Target, a leucine-rich repeat protein from the FCB group of bacteria (possibly one domain of it): MRNKLLILSCFLSISFWAQNTYVPDDNFEQALIDLGYDNVLDDYVLTSNITNVTSLQISNKGIQDLTGIESFTSLQQLFYIIMY
Starting binder, a nanobody of 120 residues: QVQLQESGGGLVQAGGSLRLSCAASGSISSILLMGWYRQAPGKEREQVAGISSDGKIRYADSVKGRFTISRDNDTVYLQMNSLKPEDTAVYYCAALAYDSSSSAVARFYWGQGTQVTVSS

Folding the sequences together gives this model.
Amino acid sequence: MRNKLLILSCFLSISFWAQNTYVPDDNFEQALIDLGYDNVLDDYVLTSNITNVTSLQISNKGIQDLTGIESFTSLQQLFYIIMY
Amino acid sequence: QVQLQESGGGLVQAGGSLRLSCAASGSISSILLMGWYRQAPGKEREQVAGISSDGKIRYADSVKGRFTISRDNDTVYLQMNSLKPEDTAVYYCAALAYDSSSSAVARFYWGQGTQVTVSS
């Protein structure tokens, strides 16, 4: 007796396309690489890697342009000081 | 503590306009970024527009040419023109700011949200 008709693996998997966050400051992007959120200096980070980050330490990294921080929508603590 | 208060939401026909405002108050020492985010039912929150302390402005691709962000001191505005049913969502004001209690740690502050409903 062969019964294999289980649940149709219905393709209700949500089709979602990945968004990239533009991070033009190389020091900012390098900090994200060092923290494991990115893997290459290409001015972009995958938004899904950063949208759930709640604490981010980027003080004293020489970052001058925080473009991209707007995608860190779960952020509760940002350690960032402009030293100079 | 920092508080954000949104206003200006409501119901509007497709093609119409709304203007949102958001005022930041409380113990703010500086603001790095202010902006608008939205969340439709069953969807993730997404950025709509942002303006940084150095004056840089960004928009989501879906709203470019229709929405305009502006800022006056601790108040941010969103002019929304040519509204579409897809723009229906709760709109949240957000600010990335230092409060008076810390010069080393900033955080995102969020308003309570204002409903925007665009009928077809």

Numbering runs sequentially along each chain as shown, so the nanobody positions don't follow an antibody scheme.

The site is a strand edge plus the loops and short helix beside it. On the target, Gln77, Leu78 and Phe79 form the strand, Tyr80 to Ile82 continue past it, Asp65 to Thr67 form a nearby loop, and Ile69 and Glu70 sit in a helix, with Phe72, Thr73, Leu75 and Gln76 in the loop between helix and strand. It is a mostly greasy surface with two acidic spots, Asp65 and Glu70.

The starting nanobody lays its CDR3 along that strand. The backbones of its Ala104 and Ala106 hydrogen-bond with the backbones of target Tyr80 and Leu78, while binder Leu96, Val105 and Phe108 cover nonpolar surface. From CDR2, Lys56 and Arg58 form salt bridges with target Asp65 and Glu70. CDR1 adds Leu32 against Tyr80 and Leu33 against Glu70. Framework residues Tyr37, Gln47 and Trp110 fill in around Glu70 and Thr73.

Both the structures and the verdicts on binding here are computed from models; nobody has measured them. Each round below is compared with the reference, meaning the best design so far.

Round 1 puts histidine in place of Arg58, in CDR2. This is predicted to weaken binding sharply, so the starting design remains the reference. Arg58 lies against target Thr67 and pairs with the acid of Glu70. With His58 the model doesn't settle on a trustworthy placement, so there are no new contacts to read. A likely reason is charge: histidine is shorter than arginine and often neutral, a poorer partner for Glu70.

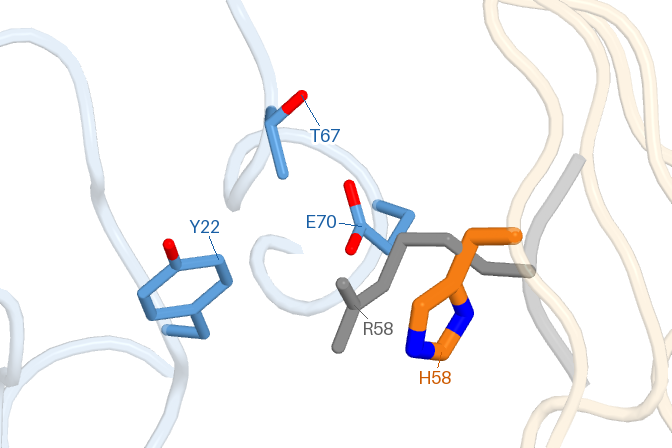
Histidine in place of binder Arg58 (old side chain gray, new one orange), with target Tyr22, Thr67 and Glu70 in blue. Each close-up shows one of several predicted models, with close polar atoms joined by dashes; the discussion ignores those that don't recur across predictions.

Round 2 makes two CDR3 replacements together: asparagine in place of Ser103 and threonine in place of Arg107. The pair is predicted to strengthen binding and becomes the reference. Ser103 only grazes target Ile81, whereas the backbone of Asn103 hydrogen-bonds with the backbone of Ile82. Arg107 lies against Gln76; the side chain of Thr107 instead hydrogen-bonds to that residue's backbone. The extra hydrogen bonds may explain the gain, but this round can't say which replacement matters more.

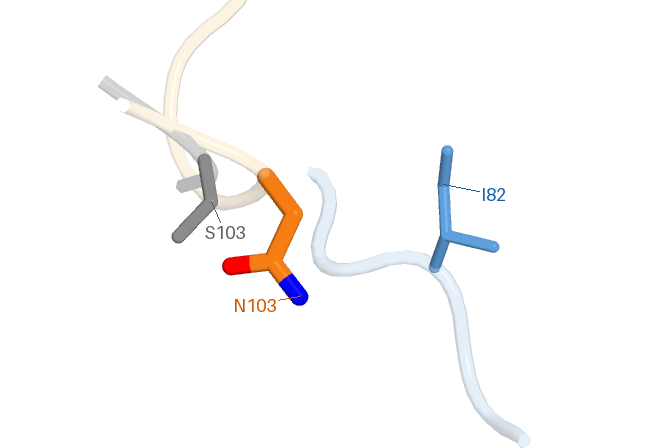
Asparagine in place of binder Ser103, with target Ile82.

Round 3 tries histidine in place of Arg58 again, now on the new reference. Binding is again predicted to weaken sharply, and the reference stands. This time there is a pose to read: His58 still rests against target Glu70, but the salt bridge is gone. Elsewhere, binder Leu96 loses its contact with Ile69 and Trp110 loses Thr73. Touching Glu70 seems a poor substitute for pairing with its charge.

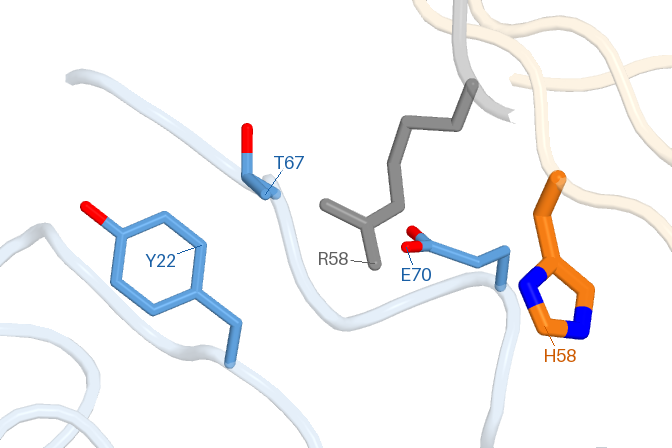
Histidine in place of binder Arg58 on the round 2 design, with target Tyr22, Thr67 and Glu70.

Round 4 combines glutamine in place of Asp54 with histidine in place of Arg58, both in CDR2. Together they are predicted to weaken binding by a wide margin, so neither is kept. Asp54 has no steady contact in the reference, and Gln54 gains only a light touch on target Asp65. His58 grazes Glu70 without the salt bridge. Phe108 picks up Gln76, while Leu96 and Trp110 again lose Ile69 and Thr73. Losing the arginine's charge is the likelier cause, since His58 alone does similar harm, but Gln54's own effect can't be read here.

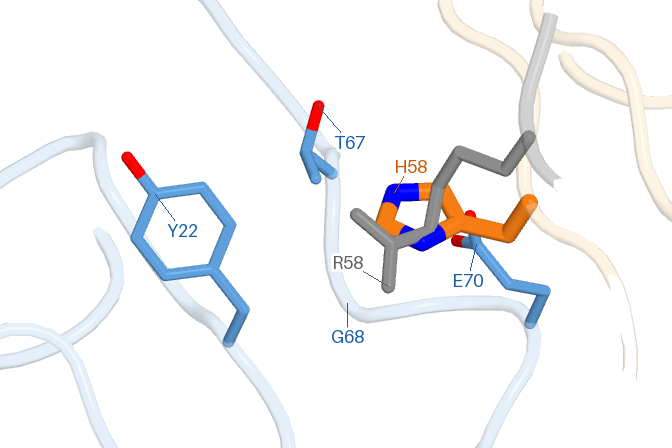
Histidine in place of binder Arg58, from the round that also changes Asp54, with target Tyr22, Thr67, Gly68 and Glu70.

Round 5 moves to CDR1, with valine in place of Leu32. A sharp weakening is predicted, and the reference is unchanged. Leu32 makes only light contact with target Leu66, Leu78 and Tyr80, yet with Val32 the model no longer gives a reliable pose. Valine is nonpolar too, but smaller, so it may leave part of this greasy patch uncovered. The size of the drop is more than those light contacts explain.

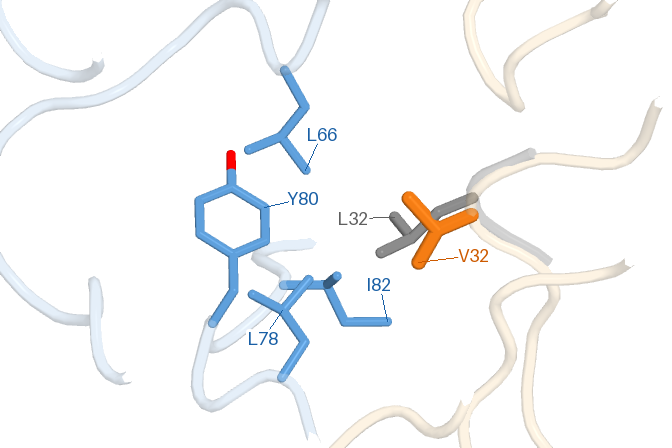
Valine in place of binder Leu32, with target Leu66, Leu78, Tyr80 and Ile82.

Round 6 pairs histidine in place of Arg58 with leucine in place of Phe108 in CDR3. The combination is predicted to weaken binding sharply and is dropped. His58 leaves Thr67 and Glu70 and ends up against Thr73. Phe108 sits on target Leu75; Leu108 sits on Gln76, and its backbone hydrogen-bonds with the backbone there. The whole pose shifts: Leu32 gains Leu66 and Gln47 trades Glu70 for Thr73, while Tyr37 loses its hydrogen bond to the Glu70 backbone and its contact with Thr73. The lost charge pairing is again a plausible cause, but the effect of Leu108 stays hidden behind it.

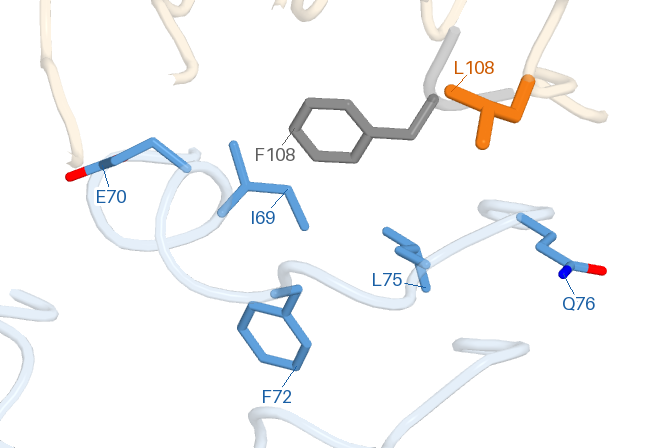
Leucine in place of binder Phe108, from the round that also changes Arg58, with target Ile69, Glu70, Phe72, Leu75 and Gln76.

Round 7 keeps Arg58 and makes two CDR3 replacements, arginine in place of Ala104 and leucine in place of Phe108. Predicted to strengthen binding, the pair goes into the reference. Position 104 keeps its backbone hydrogen bond with Tyr80, and the new arginine side chain also lies against target Ile81. Leu108 moves from Leu75 to Gln76, with a backbone hydrogen bond there. Around them, Leu33 gains Ile69, the Tyr37 side chain switches its hydrogen bond from the backbone of Glu70 to that of Thr73, and Gln47 moves from Glu70 to Thr73. Arginine's longer side chain simply reaches more surface than alanine's, which may help, though the two replacements aren't separated.

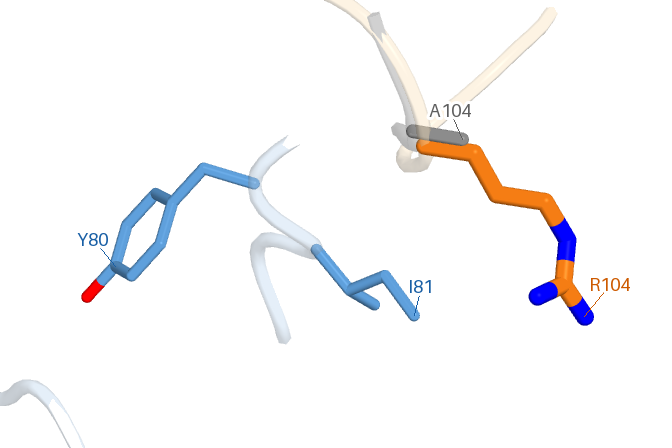
Arginine in place of binder Ala104, with target Tyr80 and Ile81.

Round 8 is a single CDR2 replacement, leucine in place of Ser52. It is predicted to strengthen binding, and Leu52 joins the reference. Ser52 just brushes target Glu70; Leu52 makes light contacts with Asp65, Leu66, Thr67 and Ile69. The pose shifts as well: Leu32 now lies on Tyr80, and Tyr37 returns to the Glu70 backbone and to Thr73, while Leu33 gives up Ile69 and Gln47 gives up Thr73. A larger, nonpolar side chain probably suits the greasy surface around Leu66 and Ile69 better than a small polar one.

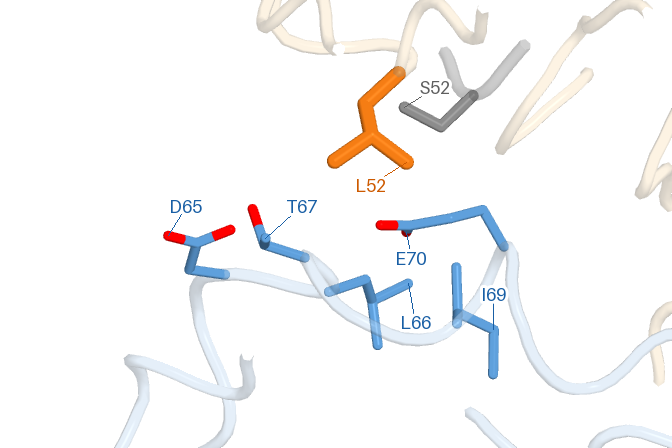
Leucine in place of binder Ser52, with target Asp65, Leu66, Thr67, Ile69 and Glu70.

Round 9 puts isoleucine in place of Val105, in the middle of CDR3. Predicted binding is essentially unchanged, and the reference keeps its valine. Both side chains lie against target Gln77 and Phe79. The extra carbon of isoleucine adds no new contact, which fits the flat result.

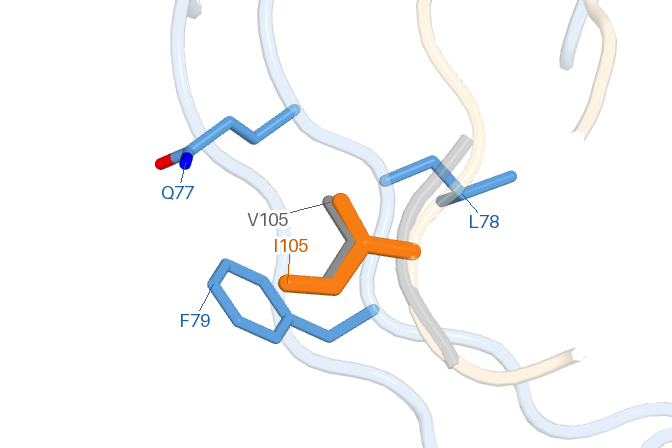
Isoleucine in place of binder Val105, with target Gln77, Leu78 and Phe79.

Round 10 combines valine in place of Leu32 with glutamine in place of Asp54. The double replacement is predicted to weaken binding, and the reference stays. Leu32 now covers target Leu66 and Tyr80, whereas Val32 only skims Leu66. At position 54 the contacts look better: Asp54 sits near Asp65, which has the same charge, while the Gln54 side chain hydrogen-bonds to the backbone of Gln64 and Lys56 forms a salt bridge with Asp65. The lost nonpolar cover may outweigh those polar gains, but this round alone can't prove it.

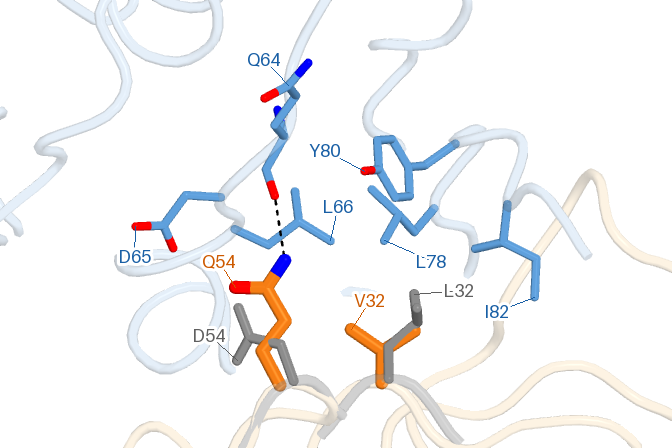
Valine in place of binder Leu32 and glutamine in place of Asp54, with target Gln64, Asp65, Leu66, Leu78, Tyr80 and Ile82.

Round 11 isolates glutamine in place of Asp54. Binding is predicted to hold about level, so the reference still has Asp54. The same hydrogen bond to the Gln64 backbone appears, as does the salt bridge between Lys56 and Asp65. Relieving the clash of like charges looks sensible on paper, yet the contacts don't explain why it brings no predicted benefit.

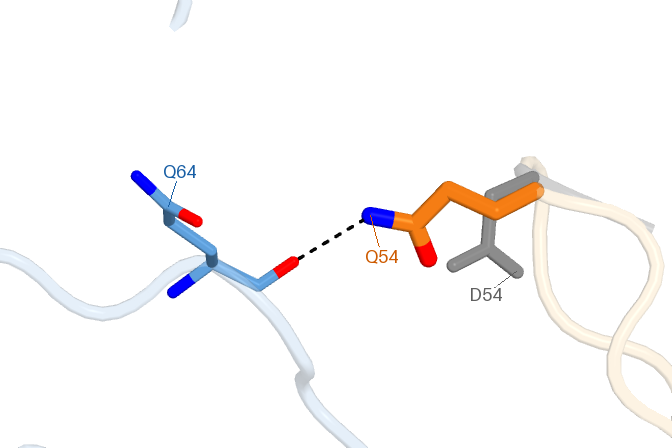
Glutamine in place of binder Asp54, with target Gln64.

Round 12 returns to histidine in place of Arg58, this time on the reference that carries Leu52, Arg104 and Leu108. Here the prediction is no real change, and Arg58 stays. In this reference Arg58 touches target Tyr22 and pairs with Glu70; His58 merely grazes Glu70. The salt bridge is lost just as before, so charge alone can't account for all the results at this position. Contacts gained since the earlier rounds may make the design less dependent on it.

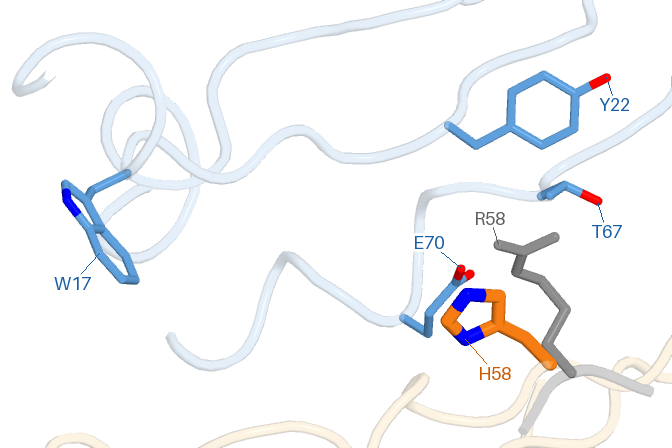
Histidine in place of binder Arg58 on the round 8 design, with target Trp17, Tyr22, Thr67 and Glu70.

Round 13 tests valine in place of Leu32 by itself on the same reference. It is predicted to weaken binding, and the leucine is retained. Contact with Tyr80 disappears and only a light touch on Leu66 remains. As glutamine at position 54 is neutral alone, the loss in round 10 most likely comes from this replacement. The smaller side chain appears to cover too little.

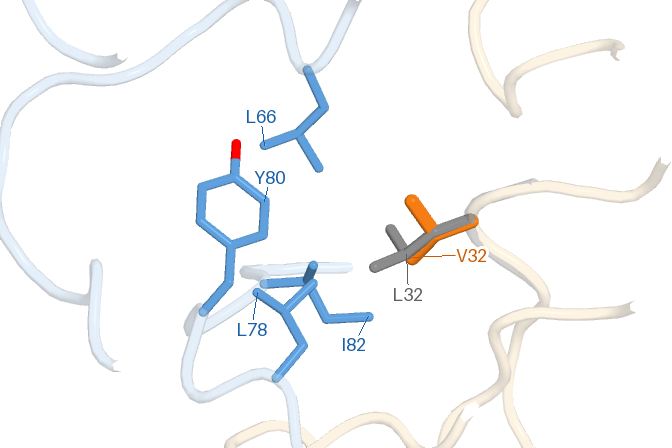
Valine in place of binder Leu32 on the round 8 design, with target Leu66, Leu78, Tyr80 and Ile82.

Round 14 puts arginine back in place of Thr107. Predicted binding barely moves, and the reference keeps threonine. The hydrogen bond from Thr107 to the Gln76 backbone is lost, and Arg107 offers only light touches on Gln76 and Gln77. That one hydrogen bond evidently counts for little in this design, perhaps because neighboring CDR3 contacts hold the strand without it.

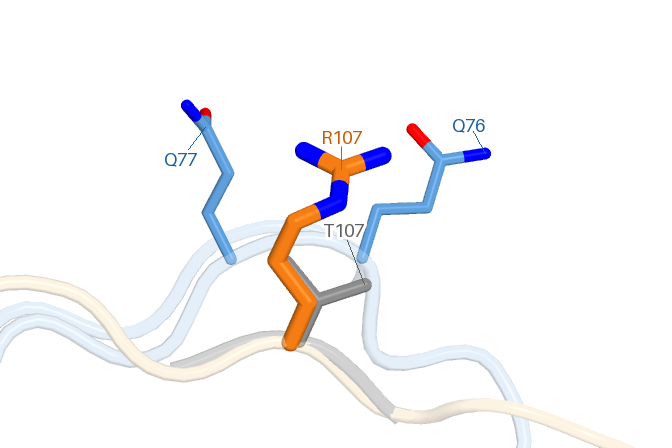
Arginine in place of binder Thr107, with target Gln76 and Gln77.

Round 15 goes larger in CDR1, with phenylalanine in place of Leu32. Binding is predicted to weaken sharply, and the reference is untouched. Leu32 covers target Leu66 and Tyr80; with Phe32 the model finds no dependable arrangement. An aromatic ring could in principle suit Tyr80, so bulk is the likelier problem, though without a reliable pose that remains a guess.

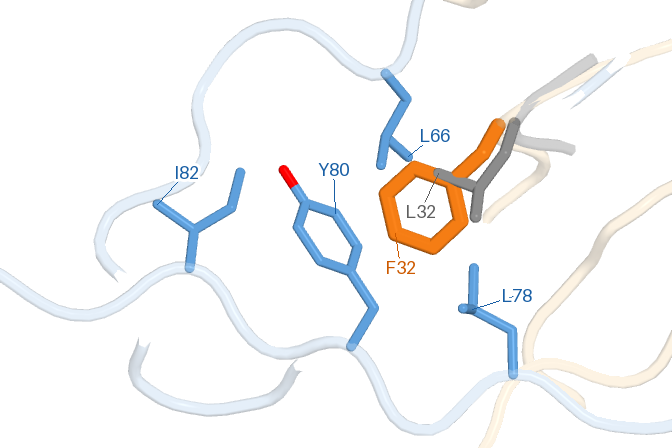
Phenylalanine in place of binder Leu32, with target Leu66, Leu78, Tyr80 and Ile82.

Round 16 makes two CDR1 replacements, glycine in place of Ser30 and glycine in place of Leu33. Together they are predicted to weaken binding sharply, and the reference stands. Ser30 just brushes target Ile82, while Leu33 lies against Glu70. With both glycines, no trustworthy pose emerges. Glycine has no side chain to offer and makes a loop more flexible, which could explain the loss, but the two changes aren't separated.

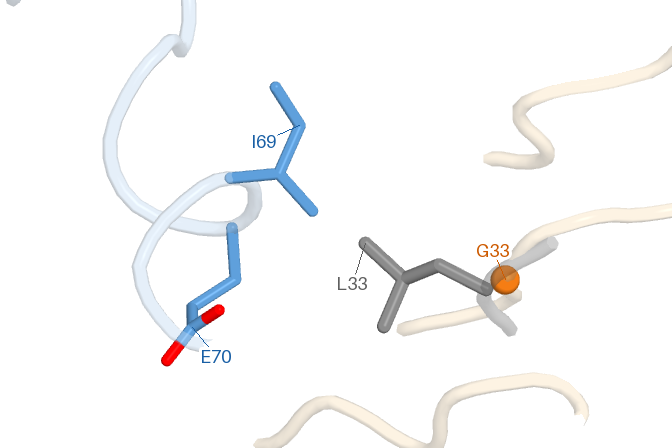
Glycine in place of binder Leu33, from the round that also changes Ser30, with target Ile69 and Glu70.

The overall best is therefore the design from round 8. It differs from the start by Leu52, Asn103, Arg104, Thr107 and Leu108, and it is predicted to bind far more strongly than the start.

Final binder: QVQLQESGGGLVQAGGSLRLSCAASGSISSILLMGWYRQAPGKEREQVAGILSDGKIRYADSVKGRFTISRDNDTVYLQMNSLKPEDTAVYYCAALAYDSSSNRVATLYWGQGTQVTVSS

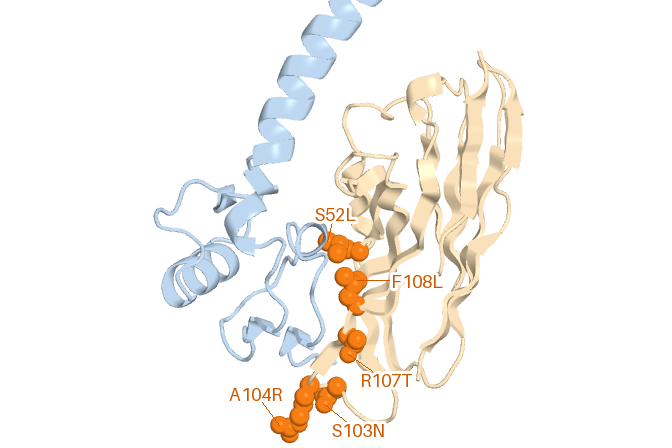
The whole final complex, target in pale blue and binder in pale orange, with the side chains that differ from the start as orange spheres.

So what does this target want? The predictions favor a CDR3 that runs along the strand edge, with backbone hydrogen bonds to Leu78, Tyr80 and Ile82 from binder positions 106, 104 and 103. Position 105 needs a branched nonpolar side chain against Gln77 and Phe79, and valine and isoleucine serve equally well. Arginine at 104 and leucine at 108 are favored as a pair, as is asparagine at 103 with threonine at 107, although arginine at 107 does as well in the later design.

Position 32 is the most demanding one tested more than once. Leucine is favored over both valine and phenylalanine, which points to a nonpolar side chain of just the right size for Leu66 and Tyr80. Position 52 favors leucine over serine, beside the same greasy surface. Keeping Leu33 also looks prudent, with the caveat that its loss is seen only alongside that of Ser30.

Near the acidic spots, a positive charge is the safer choice. Arginine at 58 pairs with Glu70, and histidine there is costly in the earlier designs yet neutral in the later one, so its value depends on the rest of the interface. Position 54 tolerates aspartate or glutamine. What the predictions advise against is trimming or overfilling position 32, stripping side chains from CDR1, and giving up the Glu70 salt bridge before other contacts are in place.